The target is a cupin type-2 domain-containing protein from Peptidiphaga gingivicola. Its binding site combines a loop near the N-terminus with neighbouring strands and a second loop. The binder is a 112-residue nanobody (VHH).

Target sequence: MFPRGDRLPEGTFTGAAYLYPLEDNDLLNAGAVTFEPGARNNWHAHPVAQLLVVTAGEALCKEEGKPAVRVRTGESAYTPAGVRHWHGAVPDAEMTHVAVTLKGPDGPVEWGRPVTDEEYAQAAAEAV

Starting binder: EVQLVESGGGLVQAGGSLRLSCVASGITHRFFVVAWYRQPPGNERDWVATILFDGIAYADSVKGRFTVSRDNAKNTLYLQMNSLEPEDTATYYCWDFRHKIWGQGTLVTVSS

Structure prediction before any mutation:
Amino acid sequence: MFPRGDRLPEGTFTGAAYLYPLEDNDLLNAGAVTFEPGARNNWHAHPVAQLLVVTAGEALCKEEGKPAVRVRTGESAYTPAGVRHWHGAVPDAEMTHVAVTLKGPDGPVEWGRPVTDEEYAQAAAEAV
Amino acid sequence: EVQLVESGGGLVQAGGSLRLSCVASGITHRFFVVAWYRQPPGNERDWVATILFDGIAYADSVKGRFTVSRDNAKNTLYLQMNSLEPEDTATYYCWDFRHKIWGQGTLVTVSS
Repeated sequence: MFPRGDRLPEGTFTGAAYLYPLEDNDLLNAGAVTFEPGARNNWHAHPVAQLLVVTAGEALCKEEGKPAVRVRTGESAYTPAGVRHWHGAVPDAEMTHVAVTLKGPDGPVEWGRPVTDEEYAQAAAEAV
Repeated sequence: EVQLVESGGGLVQAGGSLRLSCVASGITHRFFVVAWYRQPPGNERDWVATILFDGIAYADSVKGRFTVSRDNAKNTLYLQMNSLEPEDTATYYCWDFRHKIWGQGTLVTVSS
């Protein structure tokens, strides 16, 4: 559906992720992000909100304090302002989602620590 | 044509501060994903910091000492470097993901 794009730089992902840019303006960022199997971003929070729309494969999405969920092609996940979370591909398949991240006056995305292999494995085992 | 130009490098004593700038020219749209790298003399480029979706991640070696900021109206990326140490001596490069381009670099030398 989207070009794979180019590999994202270090610092915010475990494993390989690729970005095809769609939009960046004062209100939002949008891009199609492809994750190799098992790849995921760091724990992070958005100042306003983020919408993910899975366009290929299957995502794991995890909010702090909640069970992980699987988000399948054609489904979406919405993360409210200030909620610490992460997302990535399931262990055995590549995943592409469109990420739409809303901007606001309270500052930028707060990138946190990497998701450990143990945390990732627990999420993959529990997600439905 | 898109070009990145770094500036602000120079000679500074240990404990000092410098502010580097990276100015983009020829870009008529958003400055989306950018990174700072550095290359110590005789060594490979090391990752320093990344701006992704307006958030910032730092390498452990610079965390707490370096701060990245961006002014999209001026197409400028900044790297504020505080508490500089001789190990920070390097040529500093900005990198723009969308256009896959590097700047020419600006040399920072930290004397003991």

Residues are numbered sequentially along each chain, not by an antibody scheme. All structures and binding effects described here are computed rather than measured.

## Candidate 1

The substitution is G to P at position 55 in CDR2, where glycine grazes target P108, V109 and W111. With proline in place, predicted binding is weaker than for the starting design. No reliable pose emerges; proline may restrict a backbone shape that glycine allows.

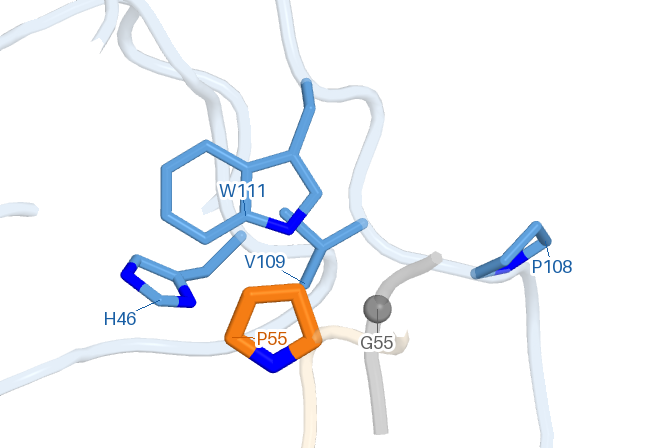
G to P at position 55 near target P108, V109 and W111, with the old residue gray, the new orange and the target blue. Only one of the repeated predictions is pictured each time, with dashes for its possible hydrogen bonds; some don't hold up in repeat predictions, and the text doesn't count them.

## Candidate 2

F to Y at position 32 adds a hydroxyl to a CDR1 ring lying against target L19, P21, D24 and N29. This is a large predicted gain for binding and becomes the running best. Y32 keeps only P21 and D24, while binder F53 reaches target L19 and binder D54 forms a backbone hydrogen bond with target V109, although one to target W111 is lost. The more polar ring may help by resettling its neighbours.

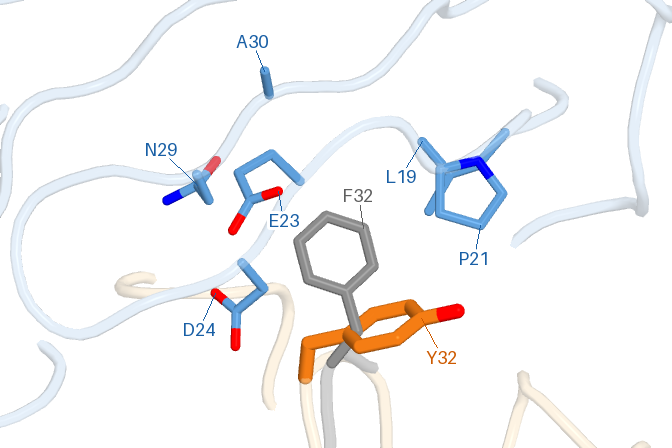
F to Y at position 32, with target L19, P21, D24 and N29.

## Candidate 3

The substitutions are L to I at position 52 (CDR2), F to G at 97 and K to E at 100 (both CDR3). L52 touches target T12, F13 and W111; F97 touches target D6, L8 and L19; K100 pairs with target D6. Should the binder carry all three, its affinity is expected to rise, and this becomes the running best.

The pose shifts: I52 meets target L8, G97 hydrogen-bonds to target R7 backbone to backbone, and E100 lies against R7. Removing the ring may let CDR3 approach the target loop, and glutamate complements arginine, but no substitution can be credited alone.

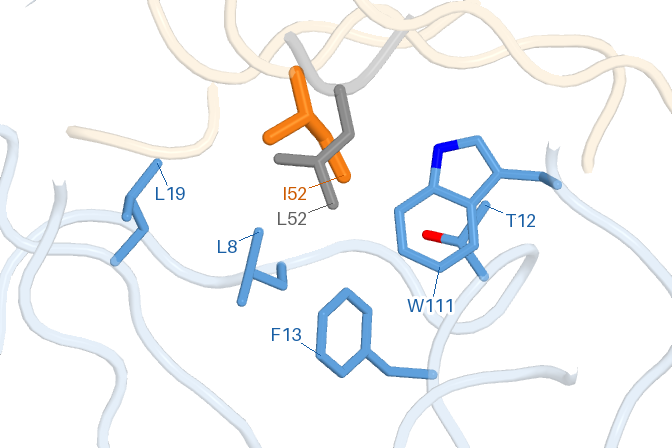
L to I at position 52, with target L8, T12, F13 and W111.

## Candidate 4

This candidate combines T to L at position 50 and D to W at 54 in CDR2 with R to K at 98 and E to Q at 100 in CDR3. The old residues' target partners include P9, K103, D6 and R7, respectively. Think of the set as a large predicted downgrade to binding. W54 reaches target L8, F13 and L19, but the salt bridges to target K103 and D6 disappear. The added hydrophobic contact apparently fails to compensate.

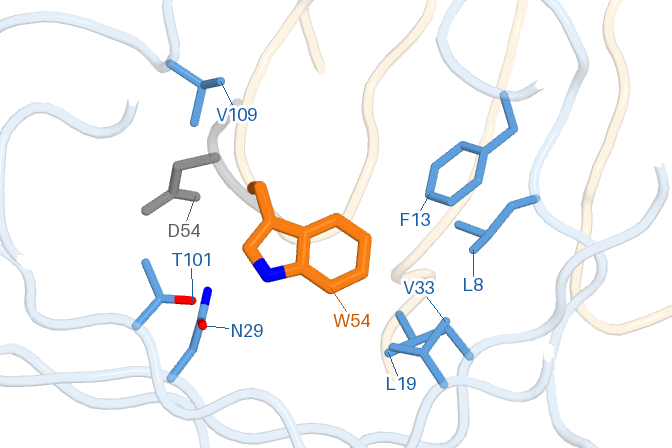
D to W at position 54, with the old binder overlaid on the new pose near target L8, F13 and L19.

## Candidate 5

I to T at position 56 alters a CDR2 residue that just brushes target W111. Put simply, the binder is predicted to stick about as before. Threonine makes the same marginal contact, suggesting that a hydrophobic side chain is unnecessary here. The running best is unchanged.

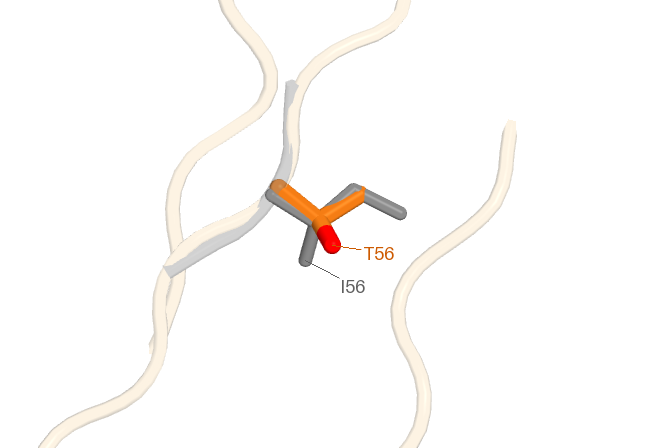
I to T at position 56, with no target residue close enough to draw.

## Candidate 6

R to K at position 30 replaces a CDR1 arginine that forms a salt bridge with target D24. Swapped into the running best, it leaves modelled binding essentially unaltered and is not kept. Lysine makes no lasting target contact, so the bridge seems dispensable.

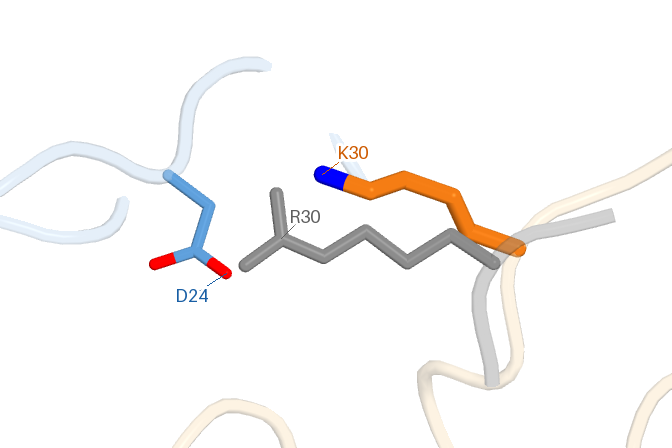
R to K at position 30, with target D24.

## Candidate 7

The substitutions are Y to W at position 32, I to K at 56 and W to Q at 95. Y32 rests on target P21, I56 skims target W111, and W95 in CDR3 covers target R7 and P9. With these in place, predicted binding is weaker than for the running best. W32 adds target D24 and K56 stays peripheral, but Q95 disengages. Losing tryptophan's broad face against the loop is a plausible cause.

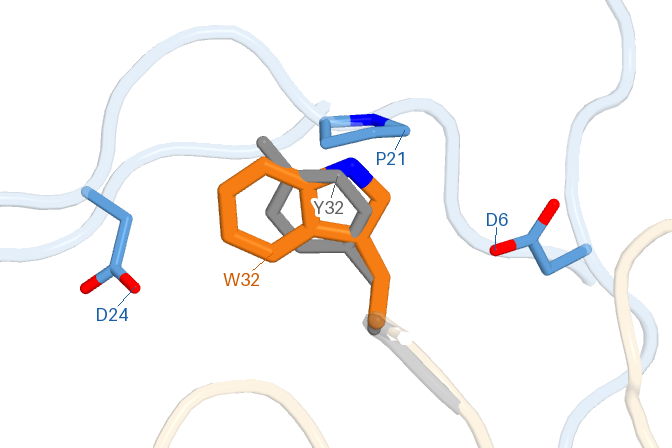
Y to W at position 32, with target D6, P21 and D24.

## Candidate 8

CDR3 receives W to D at position 95, R to H at 98 and E to I at 100, replacing residues that together hold target D6, R7 and P9. The combination is a large computed loss for binding. D95 and I100 make no stable contact, and H98 hardly reaches D6. Both aromatic packing and charge pairing probably suffer.

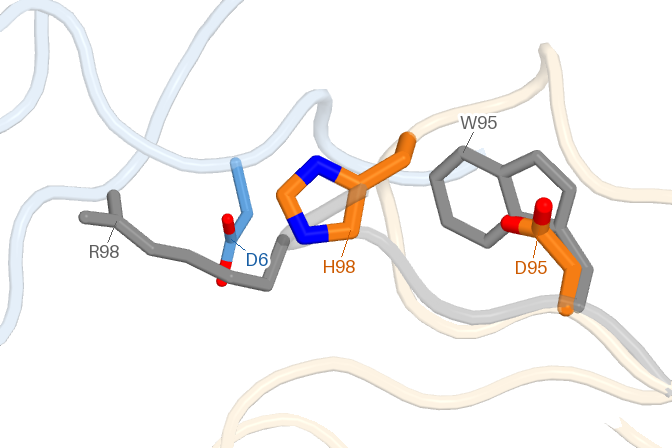
R to H at position 98 and W to D at 95, with the old binder overlaid on the new pose near target D6.

## Candidate 9

The substitutions are V to I at position 33, F to L at 53 and G to R at 55. V33 in CDR1 contacts target D6, L8, P9 and L19; F53 in CDR2 spans target L19, P21, D24, N29 and A30; G55 grazes target P108 and V109. Should the binder carry these, its predicted affinity falls sharply. I33 keeps its partners and R55 meets V109, but L53 retains only L19 and P21. Leucine may underfill the ring's place, though crowding at 33 or 55 could contribute.

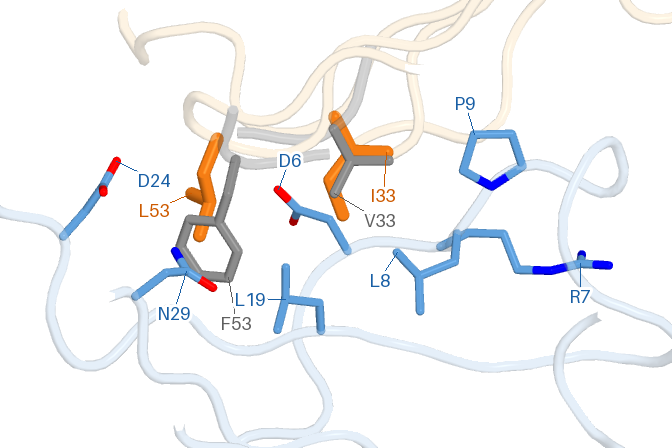
V to I at position 33 and F to L at 53, with target L8, P9, L19, D24 and N29.

## Candidate 10

I to L at position 52, F to H at 53 and R to L at 98 replace residues contacting target L8, the strand patch around L19, and D6, respectively. Think of these as a major downgrade to modelled binding. L52 moves to target W111, H53 hydrogen-bonds to target N29 but covers less surface, and the salt bridges to target D6 and K103 are lost. The new hydrogen bond seems a poor exchange for packing and charge pairing.

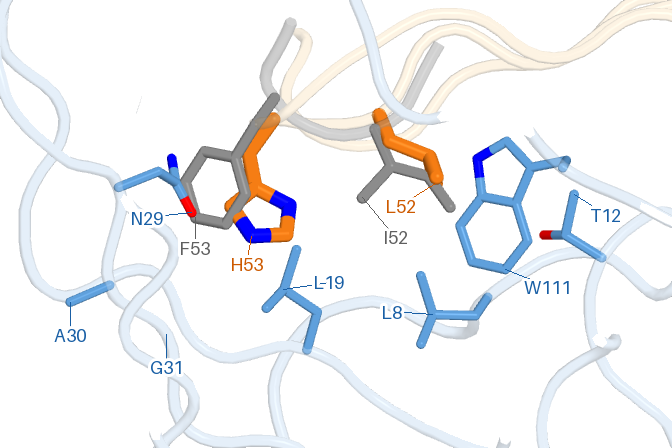
F to H at position 53 and I to L at 52, with target L8, L19, N29 and W111.

## Candidate 11

H to Y at position 29 changes a CDR1 residue with no persistent target contact. Put simply, the binder is expected to hold about as tightly as before. Tyrosine also stays off the target, which likely explains the result, and is not retained.

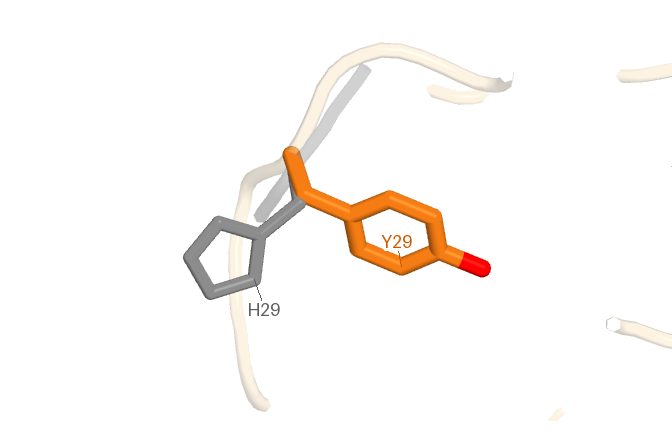
H to Y at position 29, with no target residue near enough to show.

## Candidate 12

This candidate joins H to Y at position 29, R to K at 30, V to A at 34 and I to L at 52. R30 pairs with target D24 and I52 touches target L8; the other two have no steady partner. Swapped into the running best, the set impairs predicted binding. K30 releases D24, while L52 keeps L8 and adds target W111. The first two substitutions are neutral singly, casting suspicion on positions 34 and 52, but the contacts do not explain the decline.

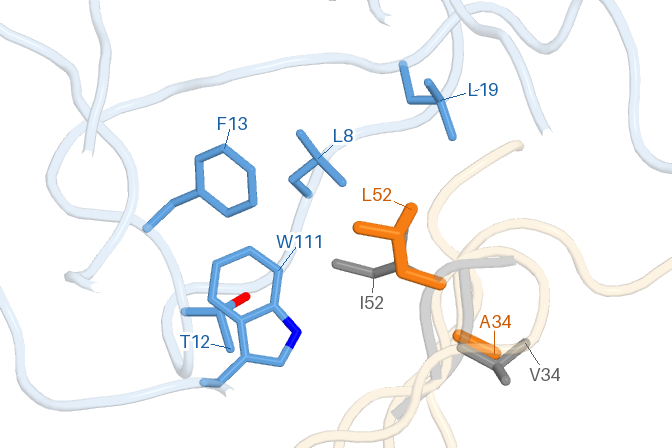
I to L at position 52 and V to A at 34, with target L8, L19 and W111.

## Candidate 13

The substitutions are R to K at position 30, F to L at 31, I to T at 56 and H to T at 99. R30 pairs with target D24, I56 brushes target W111, and F31 (CDR1) and H99 (CDR3) lack stable contacts. With all four in place, computed binding is stronger, giving a new running best. The D24 bridge goes and no contact is gained, so the interface offers no clear explanation.

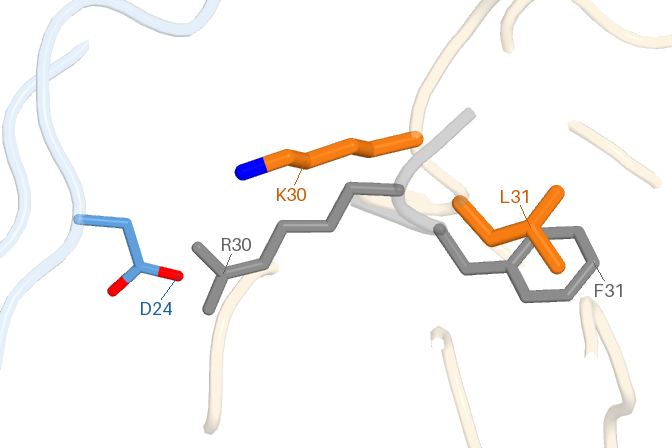
R to K at position 30 and F to L at 31, with target D24.

## Candidate 14

Four side chains shrink: Y to A at position 32, I to V at 52, F to S at 53 and T to S at 56. They previously meet target P21, L8, the strand patch and, faintly, W111. This is a large predicted loss for binding. S53 hydrogen-bonds to target N29 but abandons L19, P21 and A30, V52 scarcely reaches L8, and binder Y37 loses target E10. Reduced hydrophobic coverage is the likely cost.

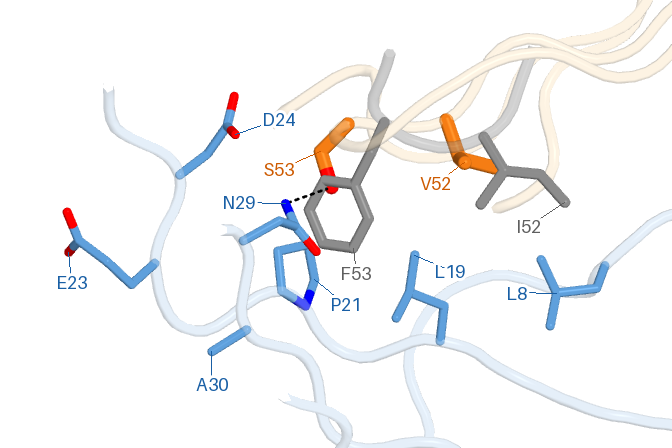
F to S at position 53 and I to V at 52, with target L8, L19, P21 and N29.

## Candidate 15

R to K at position 98 replaces the arginine salt-bridged to target D6. Should the binder carry lysine, its affinity is expected to hold roughly steady. K98 still touches D6 without the bridge, so a nearby positive charge may suffice. The running best keeps arginine.

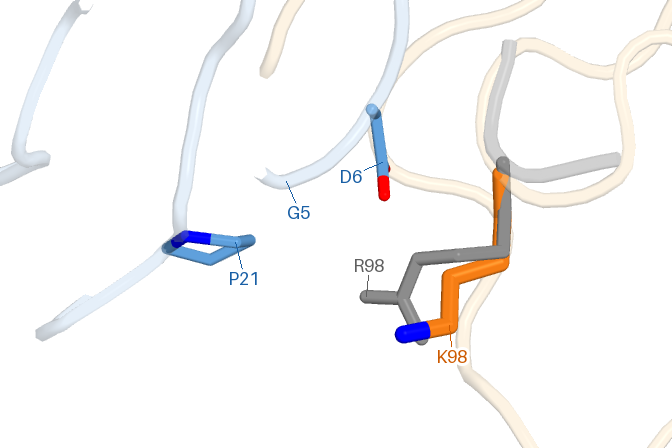
R to K at position 98, with target G5, D6 and P21.

## Candidate 16

D to L at position 54 removes a carboxylate that pairs with target K103, touches target P108 and sits near the like-charged target D24. Think of it as a steep downgrade to predicted binding. L54 contacts target N29 instead, while binder Y37 and I52 lose target E10 and L8. Aspartate probably anchors the pose, outweighing any repulsion from D24.

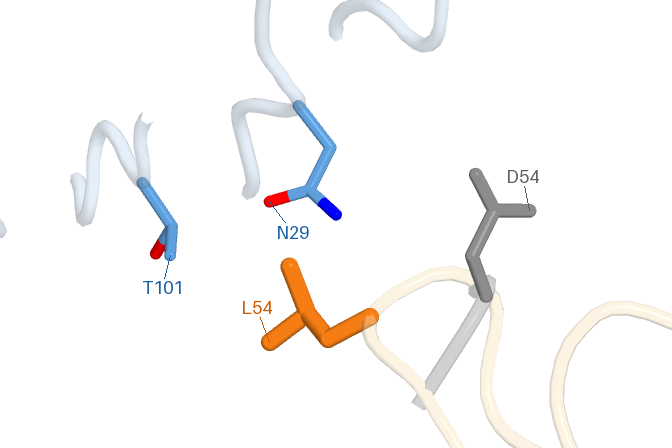
D to L at position 54, with the old binder overlaid on the new pose near target N29 and T101.

## Final design

The overall best is candidate 13, which also carries the substitutions of candidates 2 and 3. It is predicted to bind far better than the start, with a confidently modelled interface.

Final binder: EVQLVESGGGLVQAGGSLRLSCVASGITHKLYVVAWYRQPPGNERDWVATIIFDGTAYADSVKGRFTVSRDNAKNTLYLQMNSLEPEDTATYYCWDGRTEIWGQGTLVTVSS

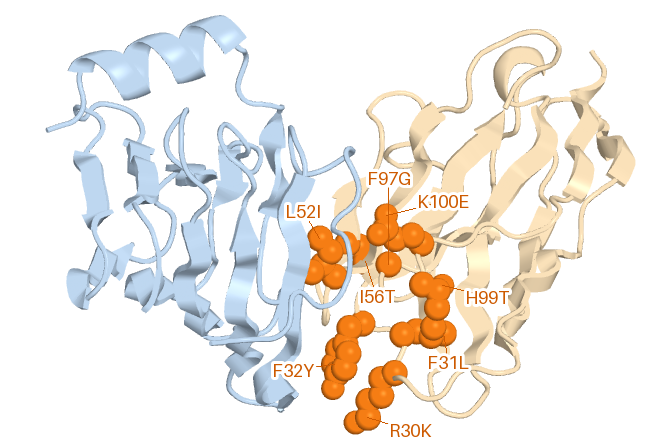
The final complex, with the target pale blue, the binder pale orange and side chains that differ from the start as orange spheres.

The predictions favor a binder that grips the target's D6 to G11 loop while covering the adjacent strands. On the loop, they favor compact hydrophobic V33 and I52 against target L8, aromatic W95 over target R7 and P9, and framework Y37 hydrogen-bonded to target E10. In CDR3, glycine at 97 accompanies a positive residue at 98 facing target D6 and glutamate at 100 paired with target R7. On the strands, they favor binder Y32 and F53 around target P21, with D54 reaching target K103 nearby. Support for Y32 and D54 comes from single substitutions; most other preferences rest on combinations or contacts alone.

Binder positions 29, 30 and 56 appear tolerant. The predictions disfavor proline at 55, hydrophobic replacements for D54, and combinations that shrink F53 or exchange W95 for a polar residue.